# Editing a minibinder against Roseivirga thioredoxin

The target is thioredoxin from Roseivirga.

Target sequence: MKGKFDALVSQDQPVLVDFYADWCGPCQMMVPVLKEVAQEMGDRLKVIKVDVDKNQPIAQRFGVRSIPMLILFKSGEIQWKKAGAITKRELTQLLSQV

Starting binder: SKKEEEEYLRFFFSSFKEYVKKKAKEYGFSDKEVKKIERYLNSIEKGNMEAIKKLKKLLKKKGMKFPASARPMIEEYYEKVYKDNQ

The two are predicted to dock like this:
């Protein structure tokens, strides 16, 4: 996963990473938000999901403790991190800042 | 806000308890065992972190792992919700 993850987040297109787990009820609140944003942005944004229970080294690498955690990458560099479930409006605002 | 954070953490813990109980049923734990699991989860909710060890031991009987990745949020719930309301 590590090498594939680095390749995925190093693309020119912004990559939004959703860290989640099956035990996380609040993570389910993000599913429709991310679906709508992905549809609206098309090729302008790539959205990937990382199950923290199946990808512990990646979660540890980025200090992911509370989930859901959203991390926006652009050309492999972290633009921001946001912990907790957020609304589509809040996510759109965060995406517009980069 | 503080209220929104508390509501978020309460939602986390209630859904976490339901997740563990559901998975326990899928692993074949009996109704009696699921009630015991729930008692440990309620004890953890009240700040008895030693109950995590006992719960792990019970879950292991059928090969079920306690979701260790949830521990930081469990601790955050205790510090920000339970402890603040004592």
């Amino acid at each position: 996963m590590k090498g594939k993850f680095d390749a995925l987040v190093s693309q020119d297109q912004p990559v939004l990473v959703d860290f989640y787990a099956d035990w996380c009820g609040p993570c389910q609140m993000m599913v429709p938000v991310l679906k709508e944003v992905a549809q609206e942005m098309g090729d302008r944004l790539k959205v990937i999901k990382v199950d923290v229970d199946k990808n512990q080294p990646i979660a540890q690498r980025f200090g992911v403790r509370s989930i859901p955690m959203l991390i926006l990458f652009k050309s492999g560099e972290i633009q921001w991190k946001k912990a907790g479930a957020i609304t589509k409006r809040e996510l759109t605002q965060l995406l517009s800042q980069v | 806000s503080k209220k929104e954070e508390e509501e978020y953490l309460r939602f986390f813990f209630s859904s976490f308890k339901e997740y563990v109980k559901k998975k326990a049923k899928e692993y074949g734990f009996s109704d009696k065992e699921v009630k015991k699991i729930e008692r440990y989860l309620n004890s953890i909710e009240k700040g008895n972190m030693e109950a995590i060890k006992k719960l792990k031991k019970l879950l292991k009987k059928k090969g079920m792992k306690f979701p260790a990745s949830a521990r930081p949020m469990i601790e955050e719930y205790y510090e920000k919700v339970y402890k603040d309301n004592q």

All structures and binding outcomes here are computed predictions rather than measurements.

## 1. P67V

With P67V, predicted affinity falls sharply relative to the starting binder, our first template. This loop position touches target W23 as either proline or valine, so the contacts leave the loss unexplained. Proline's rigid ring may help shape the loop leading into binder helix 4.

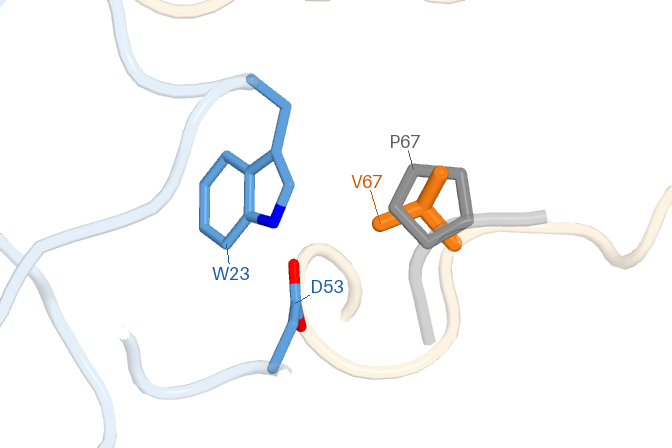
P67V beside target W23 and D53, with the old side chain in gray, the new one in orange and target residues in blue. Here and below, any dashes link polar atoms that lie close in one sampled model; some don't hold up in repeat predictions, and the text doesn't count them.

## 2. F16W, Y19L and E76L

The variant combining F16W, Y19L and E76L underperforms badly in silico. In binder helix 1, W16 still meets target W23, while L19 keeps W23 but loses target D22. In helix 4, leucine cannot make the hydrogen bond from E76 to target S66 and only grazes that residue. Binder P72 also loses target R65. These losses may outweigh small gains elsewhere, but no single edit can be blamed.

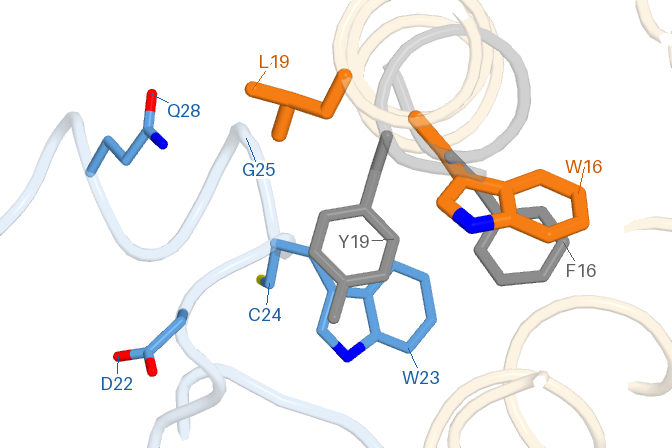
Y19L and F16W near target D22, W23, C24, G25 and Q28.

## 3. E76D

E76D is predicted to be neutral, and the template stays. The shorter acid gives up its hydrogen bond to target S66 and forms a salt bridge with target R65. One polar interaction seems to replace another of similar worth.

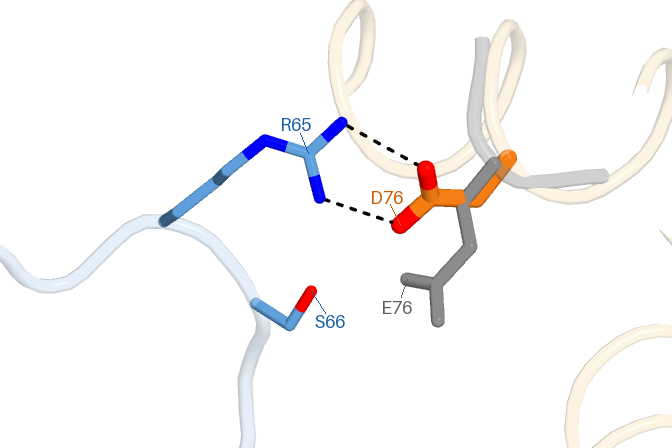
E76D with target R65 and S66.

## 4. P72M

Predicted affinity decreases with P72M. In helix 4, the longer methionine keeps proline's contact with target R65 and adds S66, while binder E76 gains a salt bridge to R65. Across the interface, however, binder F12 loses target P26. Extra contacts at the edited site evidently do not ensure a better overall fit.

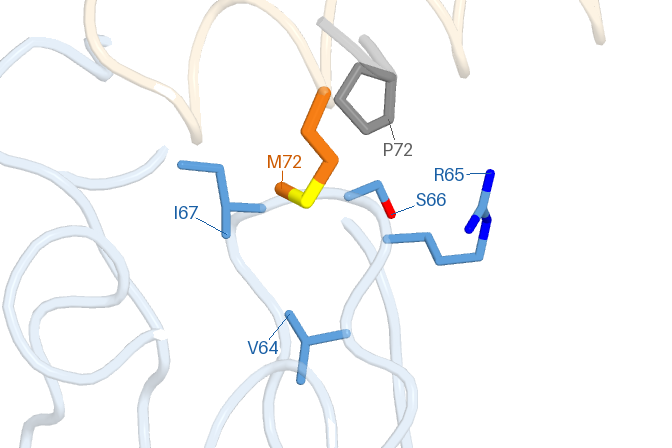
P72M alongside target V64, R65, S66 and I67.

## 5. Y8F

Y8F outperforms the template in silico and takes its place. The tyrosine in helix 1 lies against target P26 and G84 and hydrogen-bonds to the backbone of target I67. Phenylalanine lacks the hydroxyl for that bond, but keeps P26 and G84 and also reaches target P68. This proline-lined patch probably suits a wholly nonpolar ring, since a sheltered hydroxyl must repay the cost of leaving water.

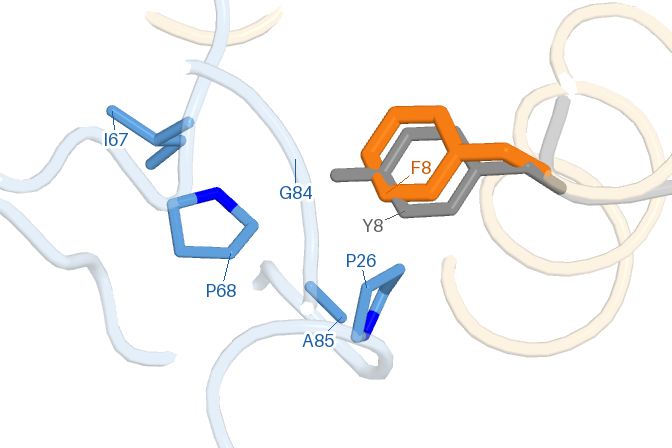
Y8F among target P26, I67, P68, G84 and A85.

## 6. A68P, P72T and E76D

Together, A68P, P72T and E76D are predicted to be deleterious. Binder A68, at the start of helix 4, has no lasting target contact, whereas proline there meets target D53 and Q56. T72 stays against target R65, and D76 trades the S66 hydrogen bond for a salt bridge to R65. Meanwhile binder F8 loses target P68 and G84, suggesting that gains along helix 4 come at the expense of helix 1.

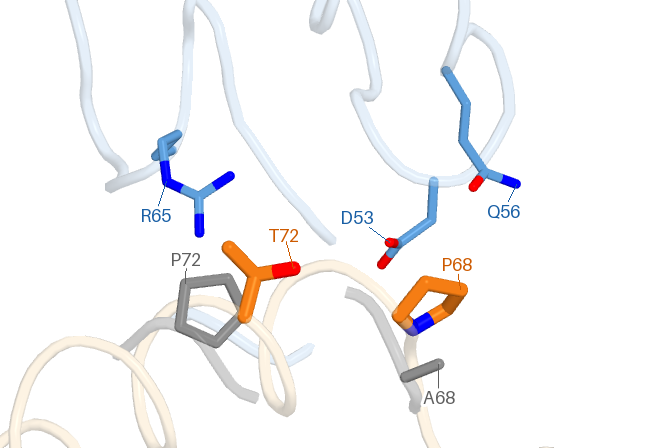
A68P and P72T with target D53, Q56 and R65.

## 7. F11W, P72Y and M73L

When F11W, P72Y and M73L are combined, predicted affinity drops steeply. W11 retains target P26 and M29 but loses G25. Y72 still meets target R65, while L73 keeps only W23 of methionine's target partners, letting go of S66 and I67. Binder F8 again loses target P68 and G84. The bulkier rings or the branched leucine may disturb how the helices sit, though their effects cannot be separated.

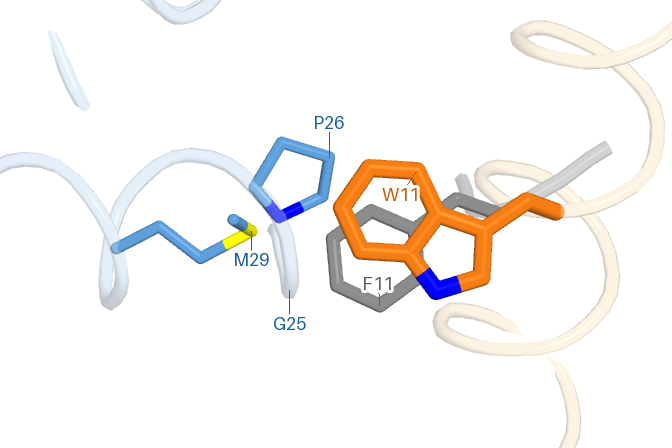
F11W facing target G25, P26 and M29.

## 8. A68P

On its own, A68P underperforms in silico. The proline only brushes target D53 and Q56, and neighboring binder S69 no longer rests against target W23. The ring seems to add little contact while unsettling a useful neighbor.

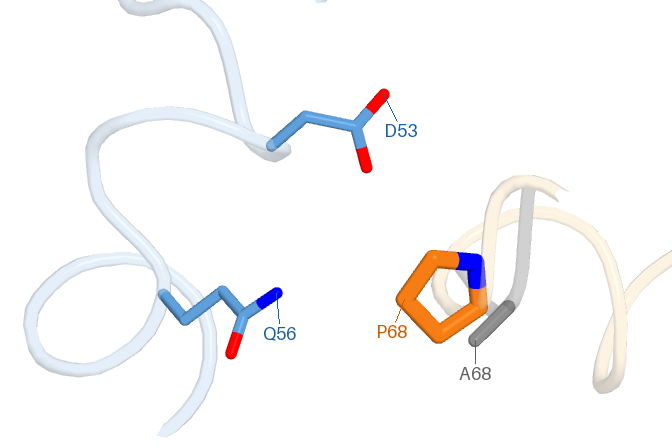
A68P near target D53 and Q56.

## 9. P72T

P72T alone is predicted to be severely damaging. Binder P72 lies against target R65, but with threonine the prediction finds no reliable arrangement of the complex, so there are no new contacts to compare. The same edit accompanies a milder loss in variant 6, hinting that its effect depends on the surrounding residues.

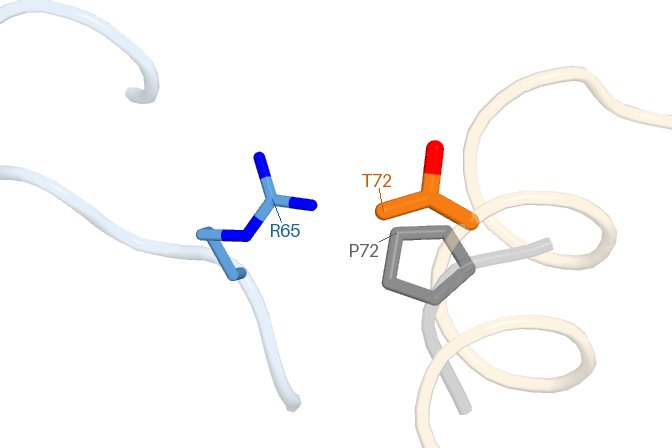
P72T and target R65.

## 10. F12L, P72T and E76D

Predicted affinity rises with F12L, P72T and E76D, and this variant becomes the template. L12 keeps phenylalanine's contacts with target W23 and P26 using a smaller side chain. T72 stays against target R65, while D76 leaves S66 to lie along R65 and form a salt bridge with it.

Elsewhere, binder F8 gains target I67, and binder A68 and S69 make backbone hydrogen bonds to target D53. Binder F11 loses target G25, and M73 loses target S66 and I67. The interface may be settling into a better fit around the smaller leucine, but F12L is never tried alone. The credit belongs to the combination, even though P72T by itself fares so poorly.

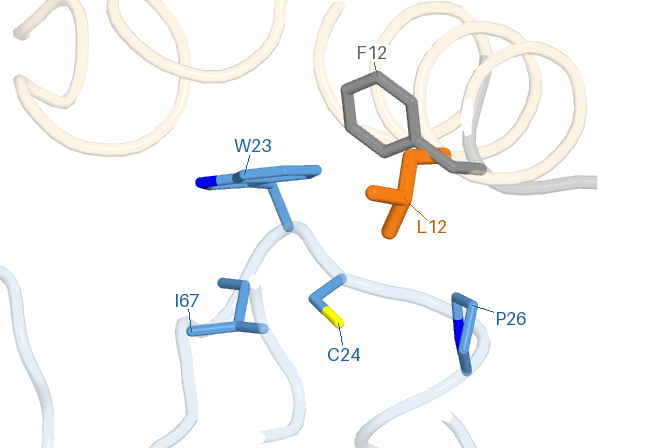
F12L amid target W23, C24, P26 and I67.

## 11. L12V, S15A and F16V

The set L12V, S15A and F16V is predicted to be strongly deleterious. All three shrink side chains on helix 1. V12 loses target P26, and A15 lacks the hydroxyl with which serine hydrogen-bonds to the backbone of target W23 and G25. Both touch W23, as does V16, but binder F8 loses target P26, I67 and P68. The trimmed helix probably no longer sits securely on this surface.

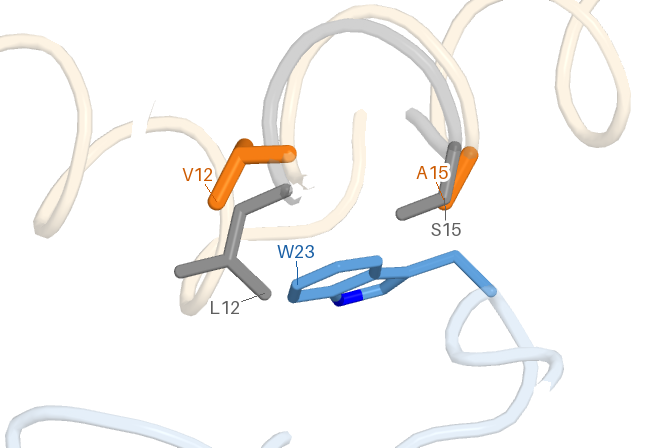
L12V and S15A beside target W23, with the old binder laid onto the new pose.

## 12. F8W, F11W and S15E

With F8W, F11W and S15E, predicted affinity decreases greatly. W8 gains target A85 but loses I67, and W11 meets target P26 and M29 just as phenylalanine does. E15 touches target G25 but lacks serine's hydrogen bonds to the target backbone. A carboxylate cannot donate such bonds and is costly to bury, which may contribute, as may crowding by the tryptophans.

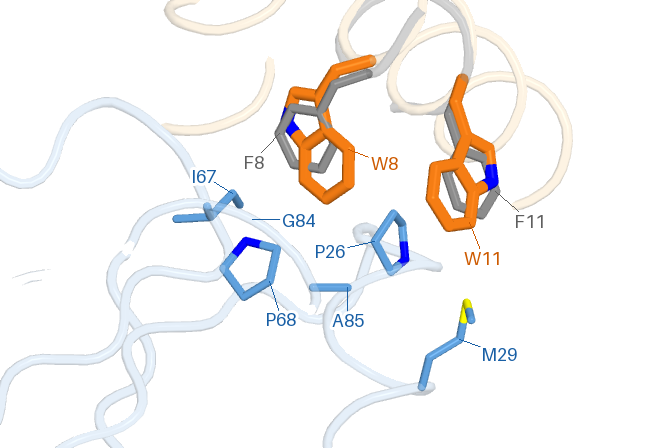
F8W and F11W with target P26, M29, I67, P68, G84 and A85.

## 13. L12I, S69M and M73L

The variant carrying L12I, S69M and M73L underperforms by a wide margin in silico. I12 and L73 keep the target partners of the residues they replace. The clearest change is at binder position 69, where serine hydrogen-bonds to target W23 and D53. Methionine keeps the backbone bond to D53 but leaves W23 and lies against target V52 and D53. Losing the hydroxyl's bonds is a plausible cause, though the edit is not isolated.

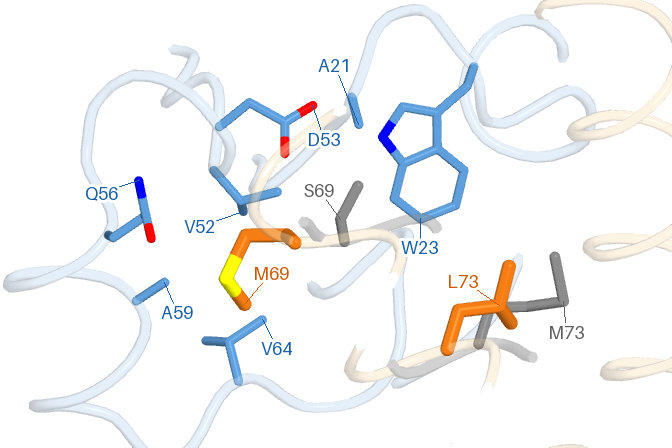
S69M and M73L near target A21, W23, V52, D53, Q56, A59 and V64.

## 14. E50K

E50K leaves predicted affinity essentially unchanged, so the template is kept. This position in binder helix 3 makes no persistent target contact with either charge, which probably explains the indifference. Binder F8 loses target I67 without evident cost.

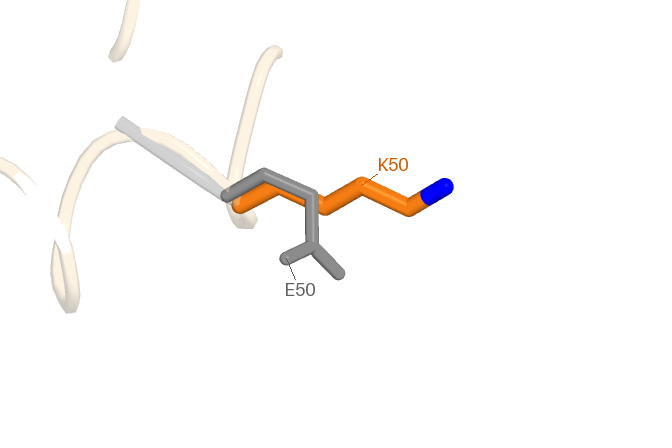
E50K, with no target residue close enough to be drawn.

## 15. E6Q

E6Q is predicted to be tolerated, with no gain to carry forward. Although position 6 belongs to helix 1, neither glutamate nor glutamine engages the target steadily, so removing the charge appears to matter little.

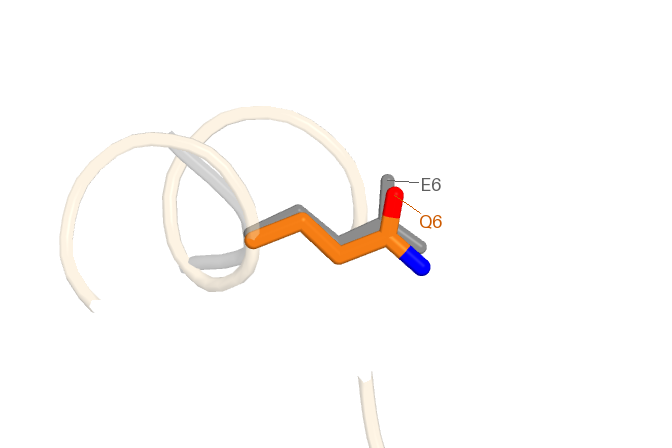
E6Q, with no target residue near enough to show.

## 16. F8W, L12Q and A70Q

Combining F8W, L12Q and A70Q makes predicted affinity fall sharply. W8 adds target S66 to phenylalanine's partners, Q12 keeps target W23 and P26 and gains a hydrogen bond to the I67 backbone, and Q70 still touches W23. However, binder P67 loses target W23, and binder A68 and S69 lose their backbone bonds to target D53. The larger side chains may lever this segment away, and burying polar glutamines could add to the cost.

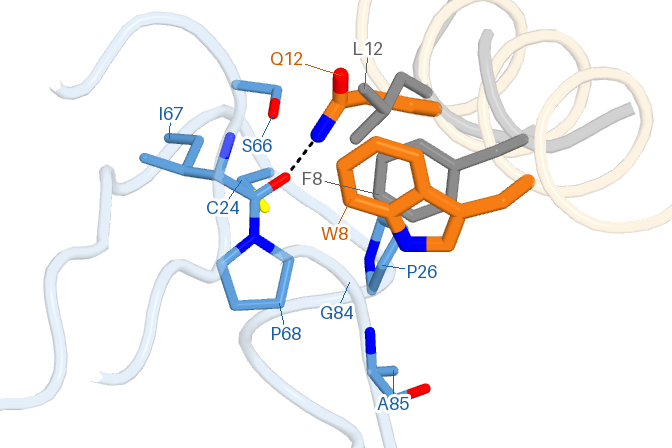
F8W and L12Q among target C24, P26, S66, I67, P68, G84 and A85.

## 17. L12P, A70V and M73F

L12P, A70V and M73F together are predicted to be highly damaging. All three original residues touch target W23, and the variant yields no trustworthy model of the complex. Proline could break helix 1, while valine and phenylalanine could crowd the tryptophan, but these remain guesses.

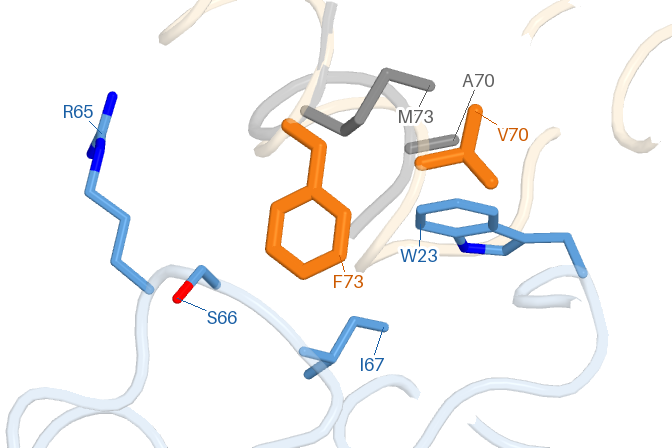
M73F and A70V with target W23, R65, S66 and I67, the variant being laid onto the earlier design's pose.

## 18. L12A, S69E and A70I

For L12A, S69E and A70I, predicted affinity decreases drastically, and the binder's placement is again too uncertain to read contacts from. Alanine removes most of the side chain that meets target W23 and P26, and isoleucine adds bulk beside W23. Glutamate puts a negative charge where serine hydrogen-bonds to acidic target D53. Any of these could contribute.

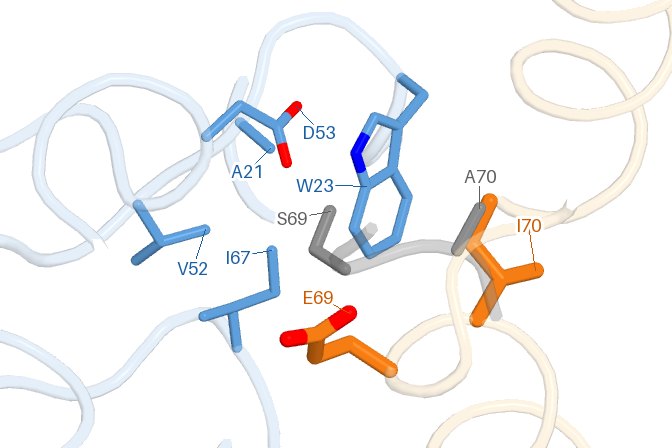
S69E and A70I near target A21, W23, V52, D53 and I67.

## 19. Y19F

Y19F is predicted to be neutral and is not adopted. Phenylalanine lies against target D22 and W23 just as tyrosine does, suggesting that the ring supplies the contact and the hydroxyl is dispensable.

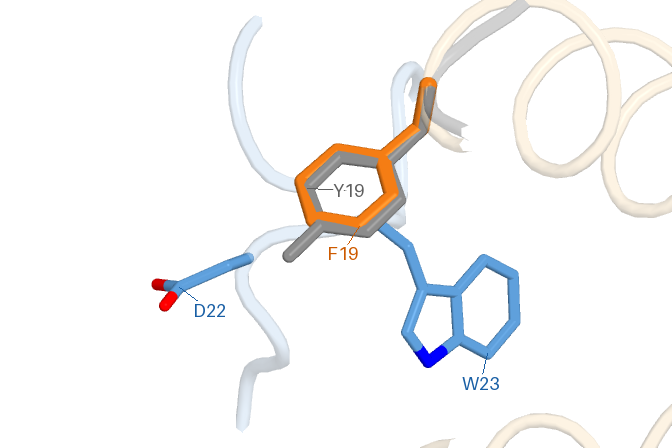
Y19F beside target D22 and W23.

## The final design

The best design is variant 10, which carries Y8F, F12L, P72T and E76D. It far outperforms the starting binder in silico, and its interface is predicted with confidence.

Final sequence: SKKEEEEFLRFLFSSFKEYVKKKAKEYGFSDKEVKKIERYLNSIEKGNMEAIKKLKKLLKKKGMKFPASARTMIEDYYEKVYKDNQ

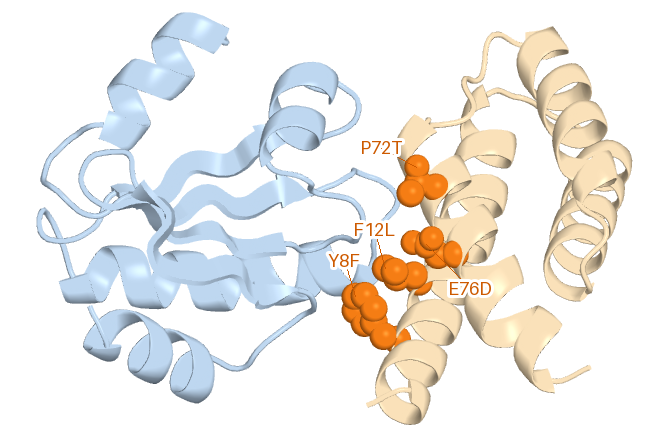
The whole final complex, with the target in pale blue, the binder in pale orange and side chains that differ from the start as orange spheres.

## What this target wants from a binder

The predictions favor a binder that surrounds target W23, here with L12, F16, Y19, P67, S69, A70 and M73. Proline is preferred to valine at binder position 67, and either tyrosine or phenylalanine serves at 19. The patch formed by target P26, I67, P68 and G84 favors phenylalanine over tyrosine at position 8, with binder F11 alongside covering target P26 and M29.

Small polar side chains appear to suit the hydrogen-bonding sites: binder S15 at the backbone of target W23 and G25, and binder S69 at target W23 and D53. Near target R65 and S66, either acid is tolerated at position 76. T72 is favored only in company with L12 and D76.

The predictions argue against proline at binder position 68, methionine at 72, and threonine at 72 as a lone edit. Variants that put tryptophan at 8 or 11, replace L12, S15, S69 or M73, or enlarge A70 all fare much worse, though these warnings come from combined edits. The charge changes tried away from the interface, at 6 and 50, bring no predicted benefit.